# An antibody Fv on the helix and strand of a Vibrio SprT-like protein

The surface covered by this antibody Fv comprised one face of the N-terminal helix of a Vibrio SprT-like domain-containing protein, together with a neighboring strand and its flanking loops. Charged and polar side chains lay there among aromatic and aliphatic ones.

Target sequence: MDIELSYKAKQVMVDCISLAQQAFKRSFPIPSITFNVRGKAAGKAYLQLNQIRLNPILFRENPQAFLEEVIPHEVAHLITYQVYGRVRPHGKEWRGGMGT

Starting Fv: VH: QVQLVESGGGVVRPGRSLRLSCAASGFTFSKSDMNWVRQAPGKGLEWVAYIMRGNDIKYYRDSVKGRFTISRDDSKNTLYLQMNSLRTEDTAVYYCARFEIQVTSGGIFFARIDVWGLGTTVTVSS VL: DIVMTQSPLSLSVTPGEPASISCRSSQSVLHSRGKILLDWYLQKPGHSPQLLIYLASKRASGVPDRFSGSGSGTEYTLKISRVEAEDVGVYYCMQSLRLPPTFGQGTKLEIK

Predicted complex (target, then binder):
Amino acid sequence: MDIELSYKAKQVMVDCISLAQQAFKRSFPIPSITFNVRGKAAGKAYLQLNQIRLNPILFRENPQAFLEEVIPHEVAHLITYQVYGRVRPHGKEWRGGMGT
Amino acid sequence: QVQLVESGGGVVRPGRSLRLSCAASGFTFSKSDMNWVRQAPGKGLEWVAYIMRGNDIKYYRDSVKGRFTISRDDSKNTLYLQMNSLRTEDTAVYYCARFEIQVTSGGIFFARIDVWGLGTTVTVSS
Amino acid sequence: DIVMTQSPLSLSVTPGEPASISCRSSQSVLHSRGKILLDWYLQKPGHSPQLLIYLASKRASGVPDRFSGSGSGTEYTLKISRVEAEDVGVYYCMQSLRLPPTFGQGTKLEIK
């Protein structure tokens, strides 16, 4: 694993969290990041662990796609879980029914 | 209060080994990246090793690569530095240092070394 | 490695007078999102280093406003508007844009 790329990946992940905090006006916990995905998958979000895992081989092959697309995408999954897995904006549930 | 306390320093002859420990308290150790930084007598600060949260990524200065091993045990809130094949130029005070995000009111940023330990002295002499 | 070069390496200042310490980097320490990953530390005699300034210009918690940081490109400056006895020690700049993190040589500040 390229150590410089892994350090940049962490910087990008933290920047995504900072943007999410501004957009949602709340804090989010900083996720953990590991580089142990293998095979054809680029990365995966582990929602209950607040963790993203990346494929270091594919990352080395295409660093900019990971920094610009894969990492932000996986962080978005963590943010979505934090927002909707803990707080449900369910007017229907509050009114005793689901319509949406 | 956040605190880092190093131990395991001592006086050894060249070629011998030492293991440094750093006990962390007052913060969630498992969520922090950690560093070792050293300072030779009368000299400046010199970074030695880095370990990313999650124990997957480790990085070393060239002069210690292959001789030193950084590790962590998150269940014990402890950072380690195994130092093998010690040389006289490894003589220094060794600091444990947290590489942590300092969240300001802006909520912004990947932080620096914001917490330093007390240091432990390693002397390598014949 | 990014080389950090400080000047002067020592200075002696009359209490109440200003002090200025320069740090030059061998390449830019600007993050792609516009943040300057340049920090300043103070190591008081007999103590561990402590964070003073981060992101080139932001004061760490508890740091008096007589300390200020500035700079761009490869040139950075720490200024103390009015030196006090408690400011004695060695000042280091550090970059964390690239691994390994690297320090300047240190600038020793003394009181005349």
């Amino acid at each position: 694993m390229d150590i410089e790329l892994s350090y940049k990946a962490k910087q990008v992940m933290v920047d995504c969290i900072s943007l999410a905090q501004q957009a949602f006006k709340r804090s989010f916990p900083i996720p953990s990041i590991t580089f142990n995905v293998r095979g054809k998958a680029a990365g995966k979000a582990y929602l209950q662990l607040n963790q993203i895992r990346l494929n270091p081989i594919l990352f080395r092959e295409n660093p900019q796609a990971f920094l610009e697309e894969v990492i932000p995408h996986e962080v978005a999954h963590l943010i979505t879980y934090q927002v909707y897995g803990r707080v449900r904006p369910h007017g229907k549930e509050w009114r005793g029914g689901m319509g949406t | 209060q956040v605190q880092l306390v190093e131990s395991g320093g001592g006086v050894v002859r060249p070629g011998r080994s030492l293991r440094l420990s750093c006990a962390a308290s007052g913060f969630t150790f498992s969520k922090s990246d950690m560093n070792w930084v050293r300072q030779a007598p009368g000299k400046g600060l010199e970074w030695v090793a880095y370990i990313m949260r999650g124990n997957d990524i480790k990085y070393y200065r060239d002069s210690v690569k292959g001789r030193f091993t950084i590790s962590r045990d998150d269940s014990k809130n402890t950072l380690y530095l195994q130092m093998n094949s010690l040389r006289t130029e490894d003589t220094a005070v060794y600091y444990c240092a947290r590489f942590e995000i300092q969240v300001t009111s802006g909520g912004i940023f990947f932080a620096r070394i914001d917490v330093w330990g007390l240091g432990t002295t390693v002397t390598v002499s014949s | 490695d990014i080389v950090m070069t400080q000047s002067p390496l020592s200075l002696s200042v009359t209490p109440g007078e200003p002090a200025s310490i320069s740090c030059r980097s061998s390449q830019s320490v600007l993050h792609s999102r516009g943040k300057i990953l340049l920090d300043w530390y103070l190591q008081k005699p007999g103590h561990s280093p402590q964070l003073l300034i981060y992101l080139a210009s932001k004061r760490a918690s508890g740091v008096p406003d007589r300390f200020s940081g500035s700079g761009s490109g490869t040139e950075y400056t720490l200024k103390i508007s009015r030196v006090e006895a408690e400011d004695v020690g060695v000042y280091y700049c550090m970059q964390s844009l690239r691994l390994p993190p690297t320090f300047g040589q240190g600038t020793k500040l003394e009181i005349k």

Binder residues are marked heavy or light, and numbering is sequential along each chain, without an antibody numbering scheme. Every structure and every effect on binding described here came from computation, not from experiment. Each round mutated the baseline, meaning the best design up to that point.

## Contacts along the target helix

In round 1, heavy M52H/D56Y was predicted to impair binding. Within CDR-H2, heavy M52 had packed against target S6, while heavy D56 only grazed target T34. The variant, with rings at both positions, could not be placed reliably, and the two effects could not be separated.

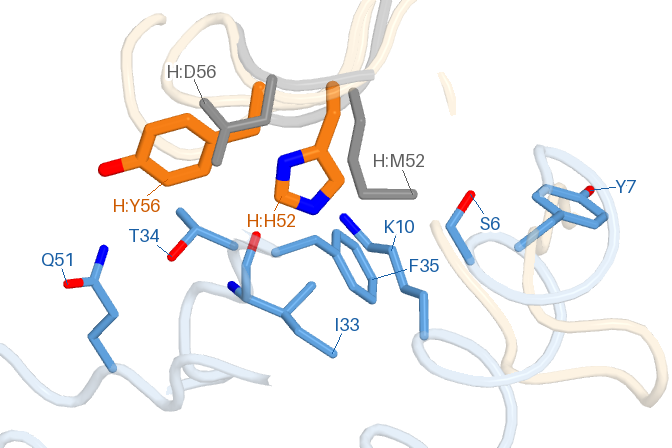
Heavy M52H/D56Y is overlaid on the baseline pose near target S6 and T34, with old side chains gray, new ones orange and target residues blue. Dashes in these pictures mark polar contacts in a single prediction; some don't hold up in repeat predictions, and the text doesn't count them.

Heavy M52S, alone in round 2, was expected to reduce affinity. No dependable pose emerged, but a short, polar serine probably could not replace the nonpolar surface that methionine laid against target S6.

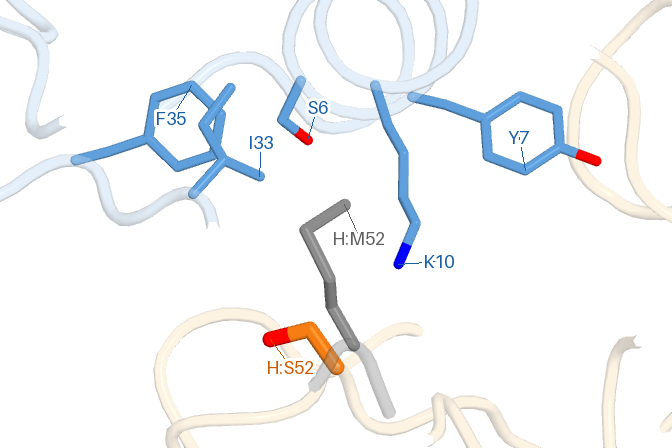
Heavy M52S is overlaid on the baseline pose near target S6, K10 and F35.

Round 3 combined heavy D33Y with light R33K and was computed to be unfavorable. Both original residues had formed salt bridges, heavy D33 with target K10 and light R33 with target D15. Tyrosine removed a charge, whereas lysine kept one but lacked arginine's broad hydrogen-bonding group. With the pose uncertain, either could have been responsible.

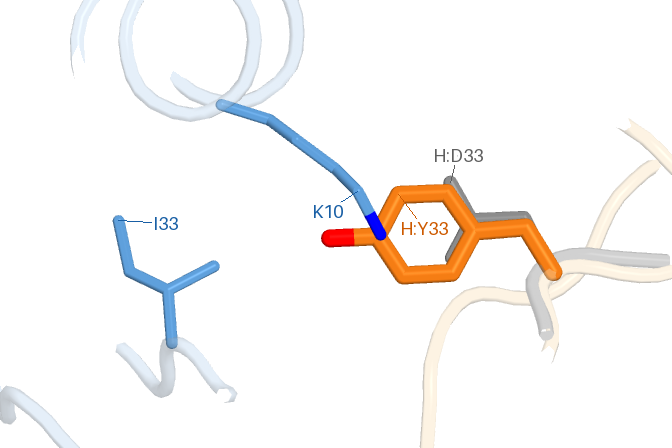
Heavy D33Y is overlaid on the baseline pose beside target K10 and I33.

Heavy F110Y with light S96M, in round 4, was predicted to impair binding. Heavy F110 had rested against target K10, Q11 and V14, and light S96 had made a backbone hydrogen bond to target Y7. The added hydroxyl or the longer methionine may have crowded the helix, though no reliable structure showed this.

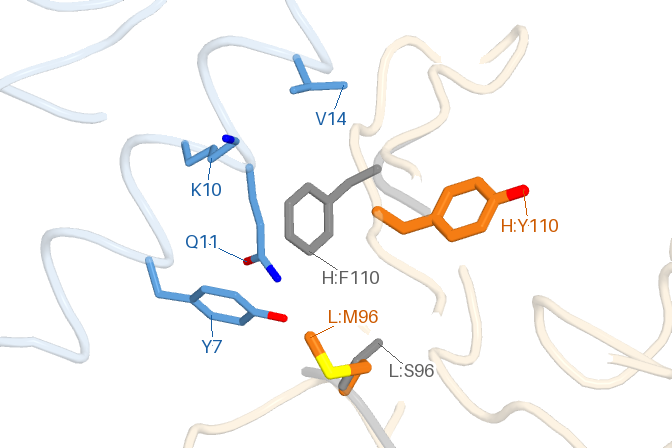
Heavy F110Y and light S96M are overlaid on the baseline pose near target Y7, K10, Q11 and V14.

For heavy M52Q/F99L in round 5, affinity was expected to fall. Glutamine put a polar amide where methionine had met target S6, and leucine replaced a ring that lightly touched target Y7. The pose was unresolved, and although polarity at heavy 52 was again a plausible cost, the leucine may have contributed.

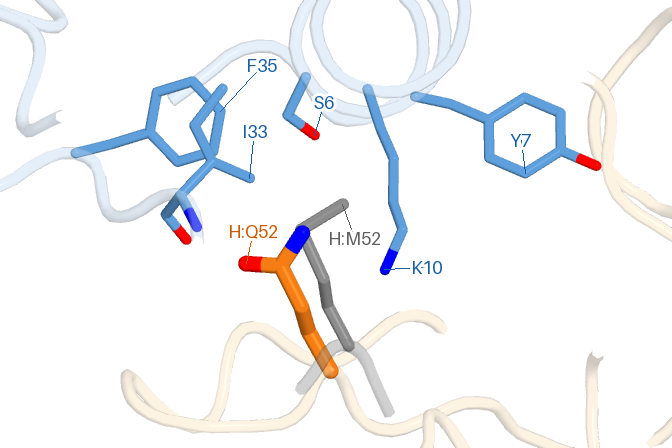
Heavy M52Q is overlaid on the baseline pose near target S6, Y7 and K10.

## The strand edge and the CDR-H3 loop

Round 6 introduced heavy R53A, which was predicted to improve binding. Arginine had packed against target S32, whereas alanine only brushed target I33. Elsewhere, heavy F109 gained packing against target Q11 and V14, suggesting that removal of a long, charged side chain let CDR-H3 settle onto the helix. This variant became the baseline.

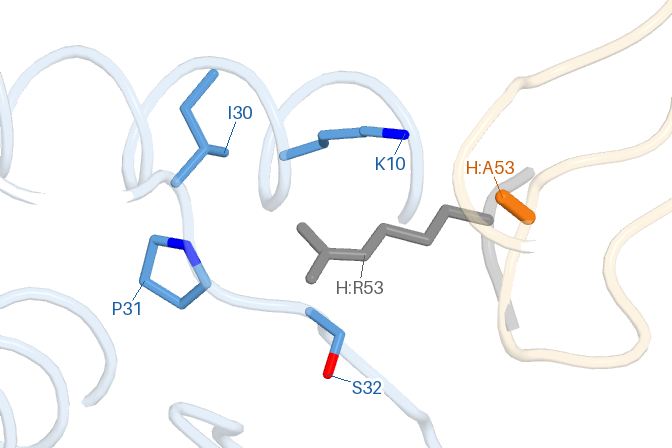
Heavy R53A is shown with target K10, I30, P31 and S32.

Heavy G106D/I108V was computed to be strongly unfavorable in round 7. Heavy G106 had made only glancing contact with target Q22, as had heavy I108 with target D15 and S18. Those contacts did not explain so large a loss, and the variant's placement was uncertain. The loop may have needed glycine's flexibility, or the new charge may have been unwelcome.

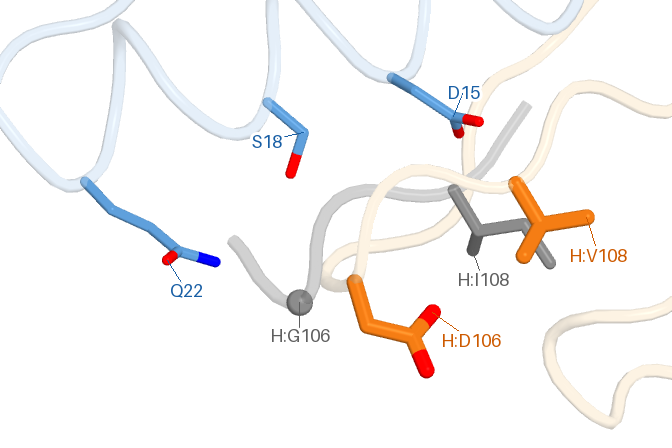
Heavy G106D/I108V is shown with target D15, S18 and Q22.

In round 8, heavy F109Y with light L99D was expected to reduce affinity sharply. Both mutations added polarity at packing sites, those of heavy F109 on target Q11 and V14 and of light L99 on target Y7. No trustworthy pose resulted. Burying a carboxylate beside the target's ring seemed costly, but that effect was not isolated.

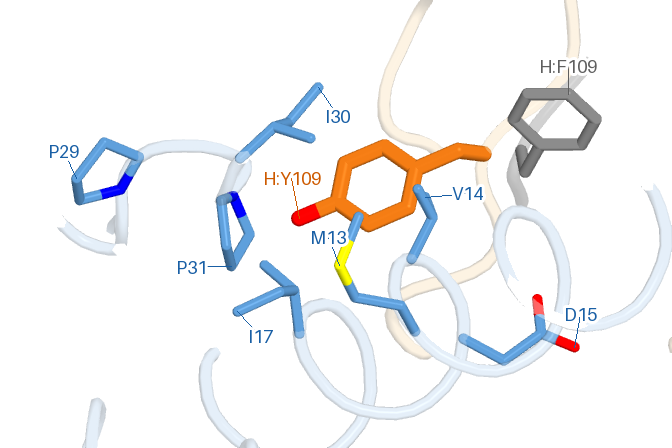
Heavy F109Y is overlaid on the baseline pose near target V14, D15 and I17.

## The start of the helix and the adjoining strand

Heavy K58N, in round 9, was predicted to leave binding essentially unchanged. Lysine and asparagine each just reached target I3, as suited a peripheral position, and heavy I57 lost its packing against target S6 at no evident cost. The mutation was not kept.

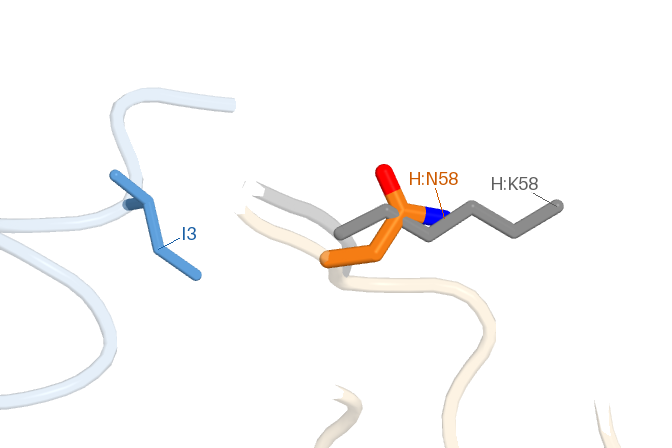
Heavy K58N is shown with target I3.

Round 10 paired heavy N55F with light R98Y and was computed to be highly unfavorable. Heavy N55 had hydrogen-bonded to the backbone of target I33 and packed against target F35. Light R98 had formed a salt bridge with target E4, although it also lay near the like charge of target K8. The aromatic replacements removed both the amide and the charge, and the lack of a firm pose left their separate effects unknown.

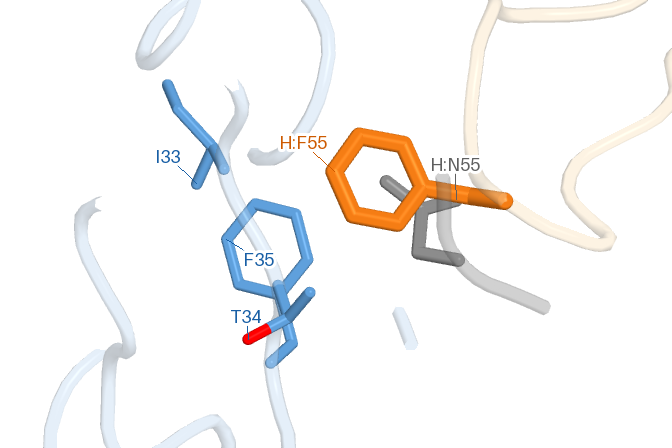
Heavy N55F is shown with target I33, T34 and F35.

With heavy I57W in round 11, affinity was expected to drop steeply. Isoleucine had nestled among target M1, I3, S6 and F35. The variant could not be positioned with confidence, and the indole was probably too large for that space.

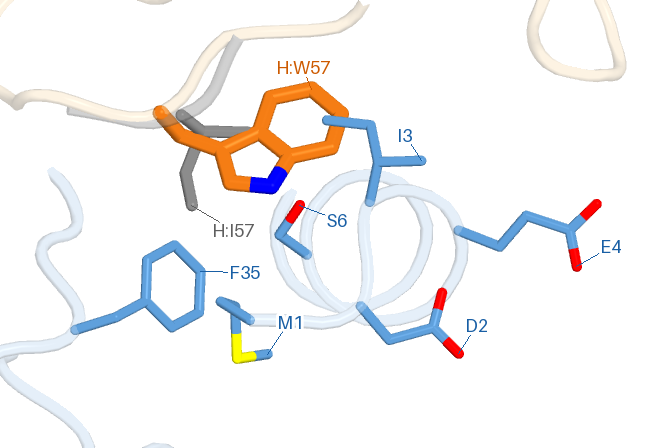
Heavy I57W is overlaid on the baseline pose among target M1, I3, S6 and F35.

## Around target Y7 and K10

Heavy T104E with light L99R, in round 12, was predicted to impair binding severely. Heavy T104 had skimmed target Q21, and light L99 had packed against target Y7. No convincing pose was obtained. As in round 8, a charge in place of the leucine was a plausible cause, but again a second mutation accompanied it.

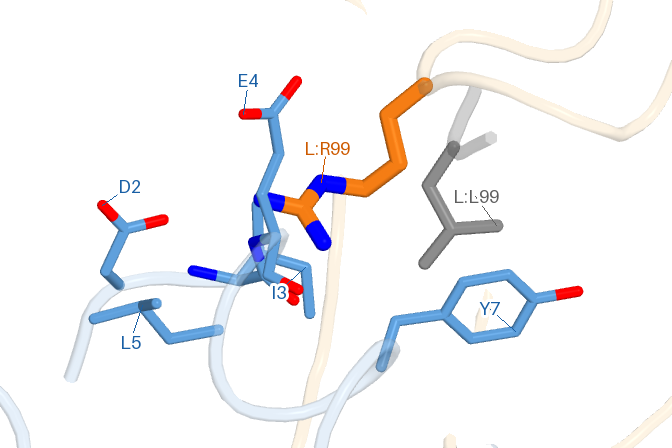
Light L99R is overlaid on the baseline pose near target I3, E4 and Y7.

Round 13 tested heavy D33Q alone, and it was computed to be strongly unfavorable. A neutral, longer amide could not reproduce the aspartate's salt bridge with target K10. Although the new geometry was uncertain, the result pointed to a need for that charge pair and agreed with round 3.

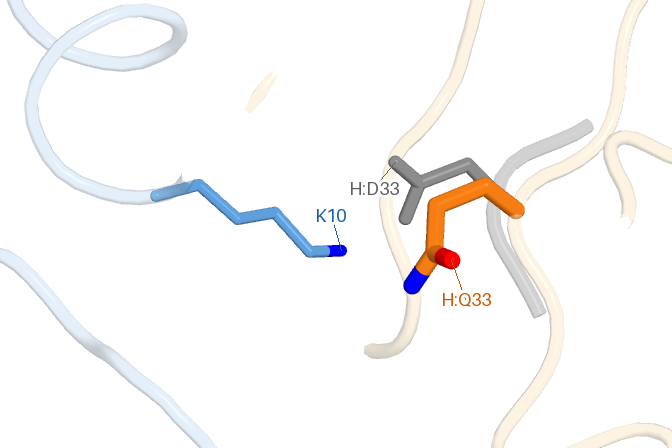
Heavy D33Q is overlaid on the baseline pose beside target K10.

Heavy M52L was expected to have little effect on affinity in round 14. Methionine had packed against target S6 and K10. Leucine only grazed target S6 and F35, while heavy I101 gained packing against target Y7, perhaps in compensation. Set against the histidine, serine and glutamine variants, this suggested a preference for a sizable nonpolar residue. The baseline kept methionine.

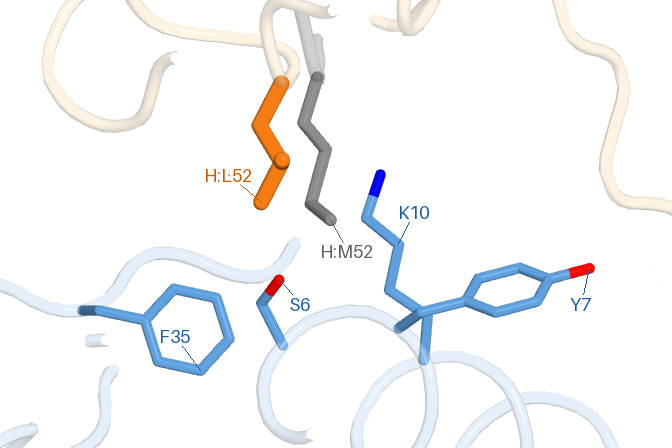
Heavy M52L is shown with target S6, Y7, K10 and F35.

In round 15, heavy Y50R was predicted to impair binding greatly. The tyrosine's marginal contact with target Y7 in the baseline did not account for this, and the variant had no reliable pose. The ring may have supported neighboring loops, or arginine may have been repelled by target K10.

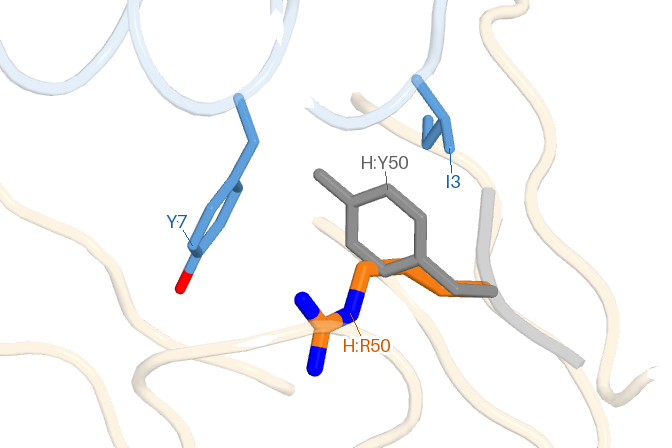
Heavy Y50R is overlaid on the baseline pose near target I3 and Y7.

Heavy Y59F with light L99F, in round 16, was expected to reduce affinity substantially. Heavy Y59 had packed against target I3, and light L99 against target Y7. Both replacements were hydrophobic, yet no firm pose emerged, suggesting that the tyrosine's hydroxyl, the leucine's shape or both mattered.

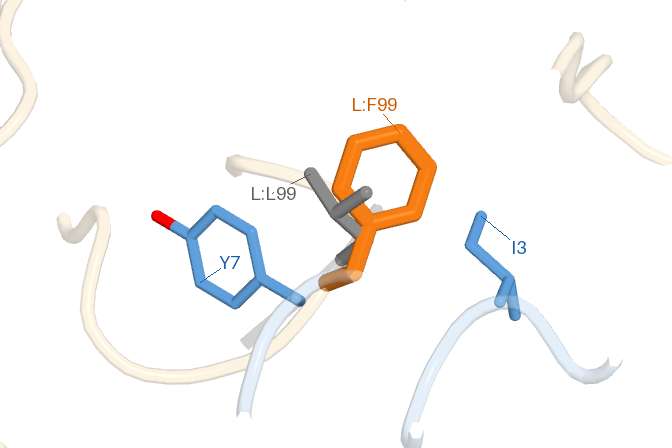
Light L99F is shown with target I3 and Y7.

## The heavy-chain loops between strand and helix

Round 17 introduced heavy N55S/Q102G, which was predicted to improve binding greatly. Serine gave up the asparagine's hydrogen bond to the target I33 backbone and its packing against target F35, and only brushed target I33 and T34. Heavy Q102 had made no consistent contact, whereas glycine lightly touched target V14 and I30.

The gains appeared elsewhere: heavy I101 packed against target Y7, heavy G107 made a backbone hydrogen bond to target Q22, and light H31 packed against target D15. Smaller side chains may have let the loops lie closer along the helix, though neither mutation could be credited alone. Both were kept.

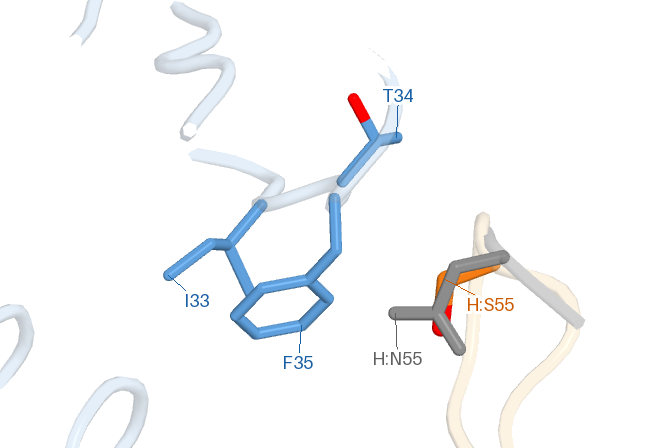
Heavy N55S is shown with target I33, T34 and F35.

## The interface as a whole

The best design carried heavy R53A/N55S/Q102G. It was predicted to bind far better than the starting Fv, and its interface was modelled with confidence.

Final Fv: VH: QVQLVESGGGVVRPGRSLRLSCAASGFTFSKSDMNWVRQAPGKGLEWVAYIMAGSDIKYYRDSVKGRFTISRDDSKNTLYLQMNSLRTEDTAVYYCARFEIGVTSGGIFFARIDVWGLGTTVTVSS VL: DIVMTQSPLSLSVTPGEPASISCRSSQSVLHSRGKILLDWYLQKPGHSPQLLIYLASKRASGVPDRFSGSGSGTEYTLKISRVEAEDVGVYYCMQSLRLPPTFGQGTKLEIK

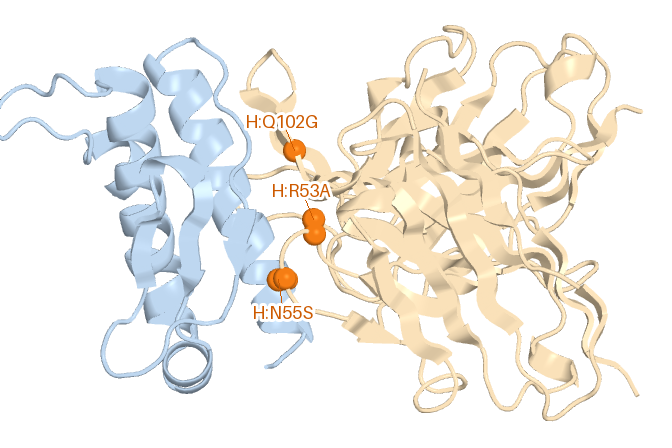
The final complex is shown with the target pale blue, the binder pale orange and the side chains that differ from the start as orange spheres.

The predictions favored a binder that matched the helix's charges: an acid at heavy 33 for target K10, and arginines at light 33 and 98 for target D15 and E4. Only the first pair was tested in isolation. Around these, they favored closely fitted packing, with methionine or leucine at heavy 52 by target S6, isoleucine at heavy 57 by target I3 and F35, and, on evidence from paired mutations, leucine at light 99 against target Y7.

In the final model, heavy Y59 also covered target I3, and the nonpolar heavy F99, I101, V103 and F109 lined the helix from target Y7 to Q21. Backbone hydrogen bonds involving heavy T104 and G107 and light S96, L97 and L99 held the two CDR3 loops along it.

Small residues were favored at heavy 53 and, as a pair, at heavy 55 and 102, even at the cost of direct contacts around the strand. The predictions argued against neutralizing heavy D33 and against placing a polar residue at heavy 52, a bulky ring at heavy 57 or arginine at heavy 50. Less certainly, they disfavored a charge or a ring at light 99.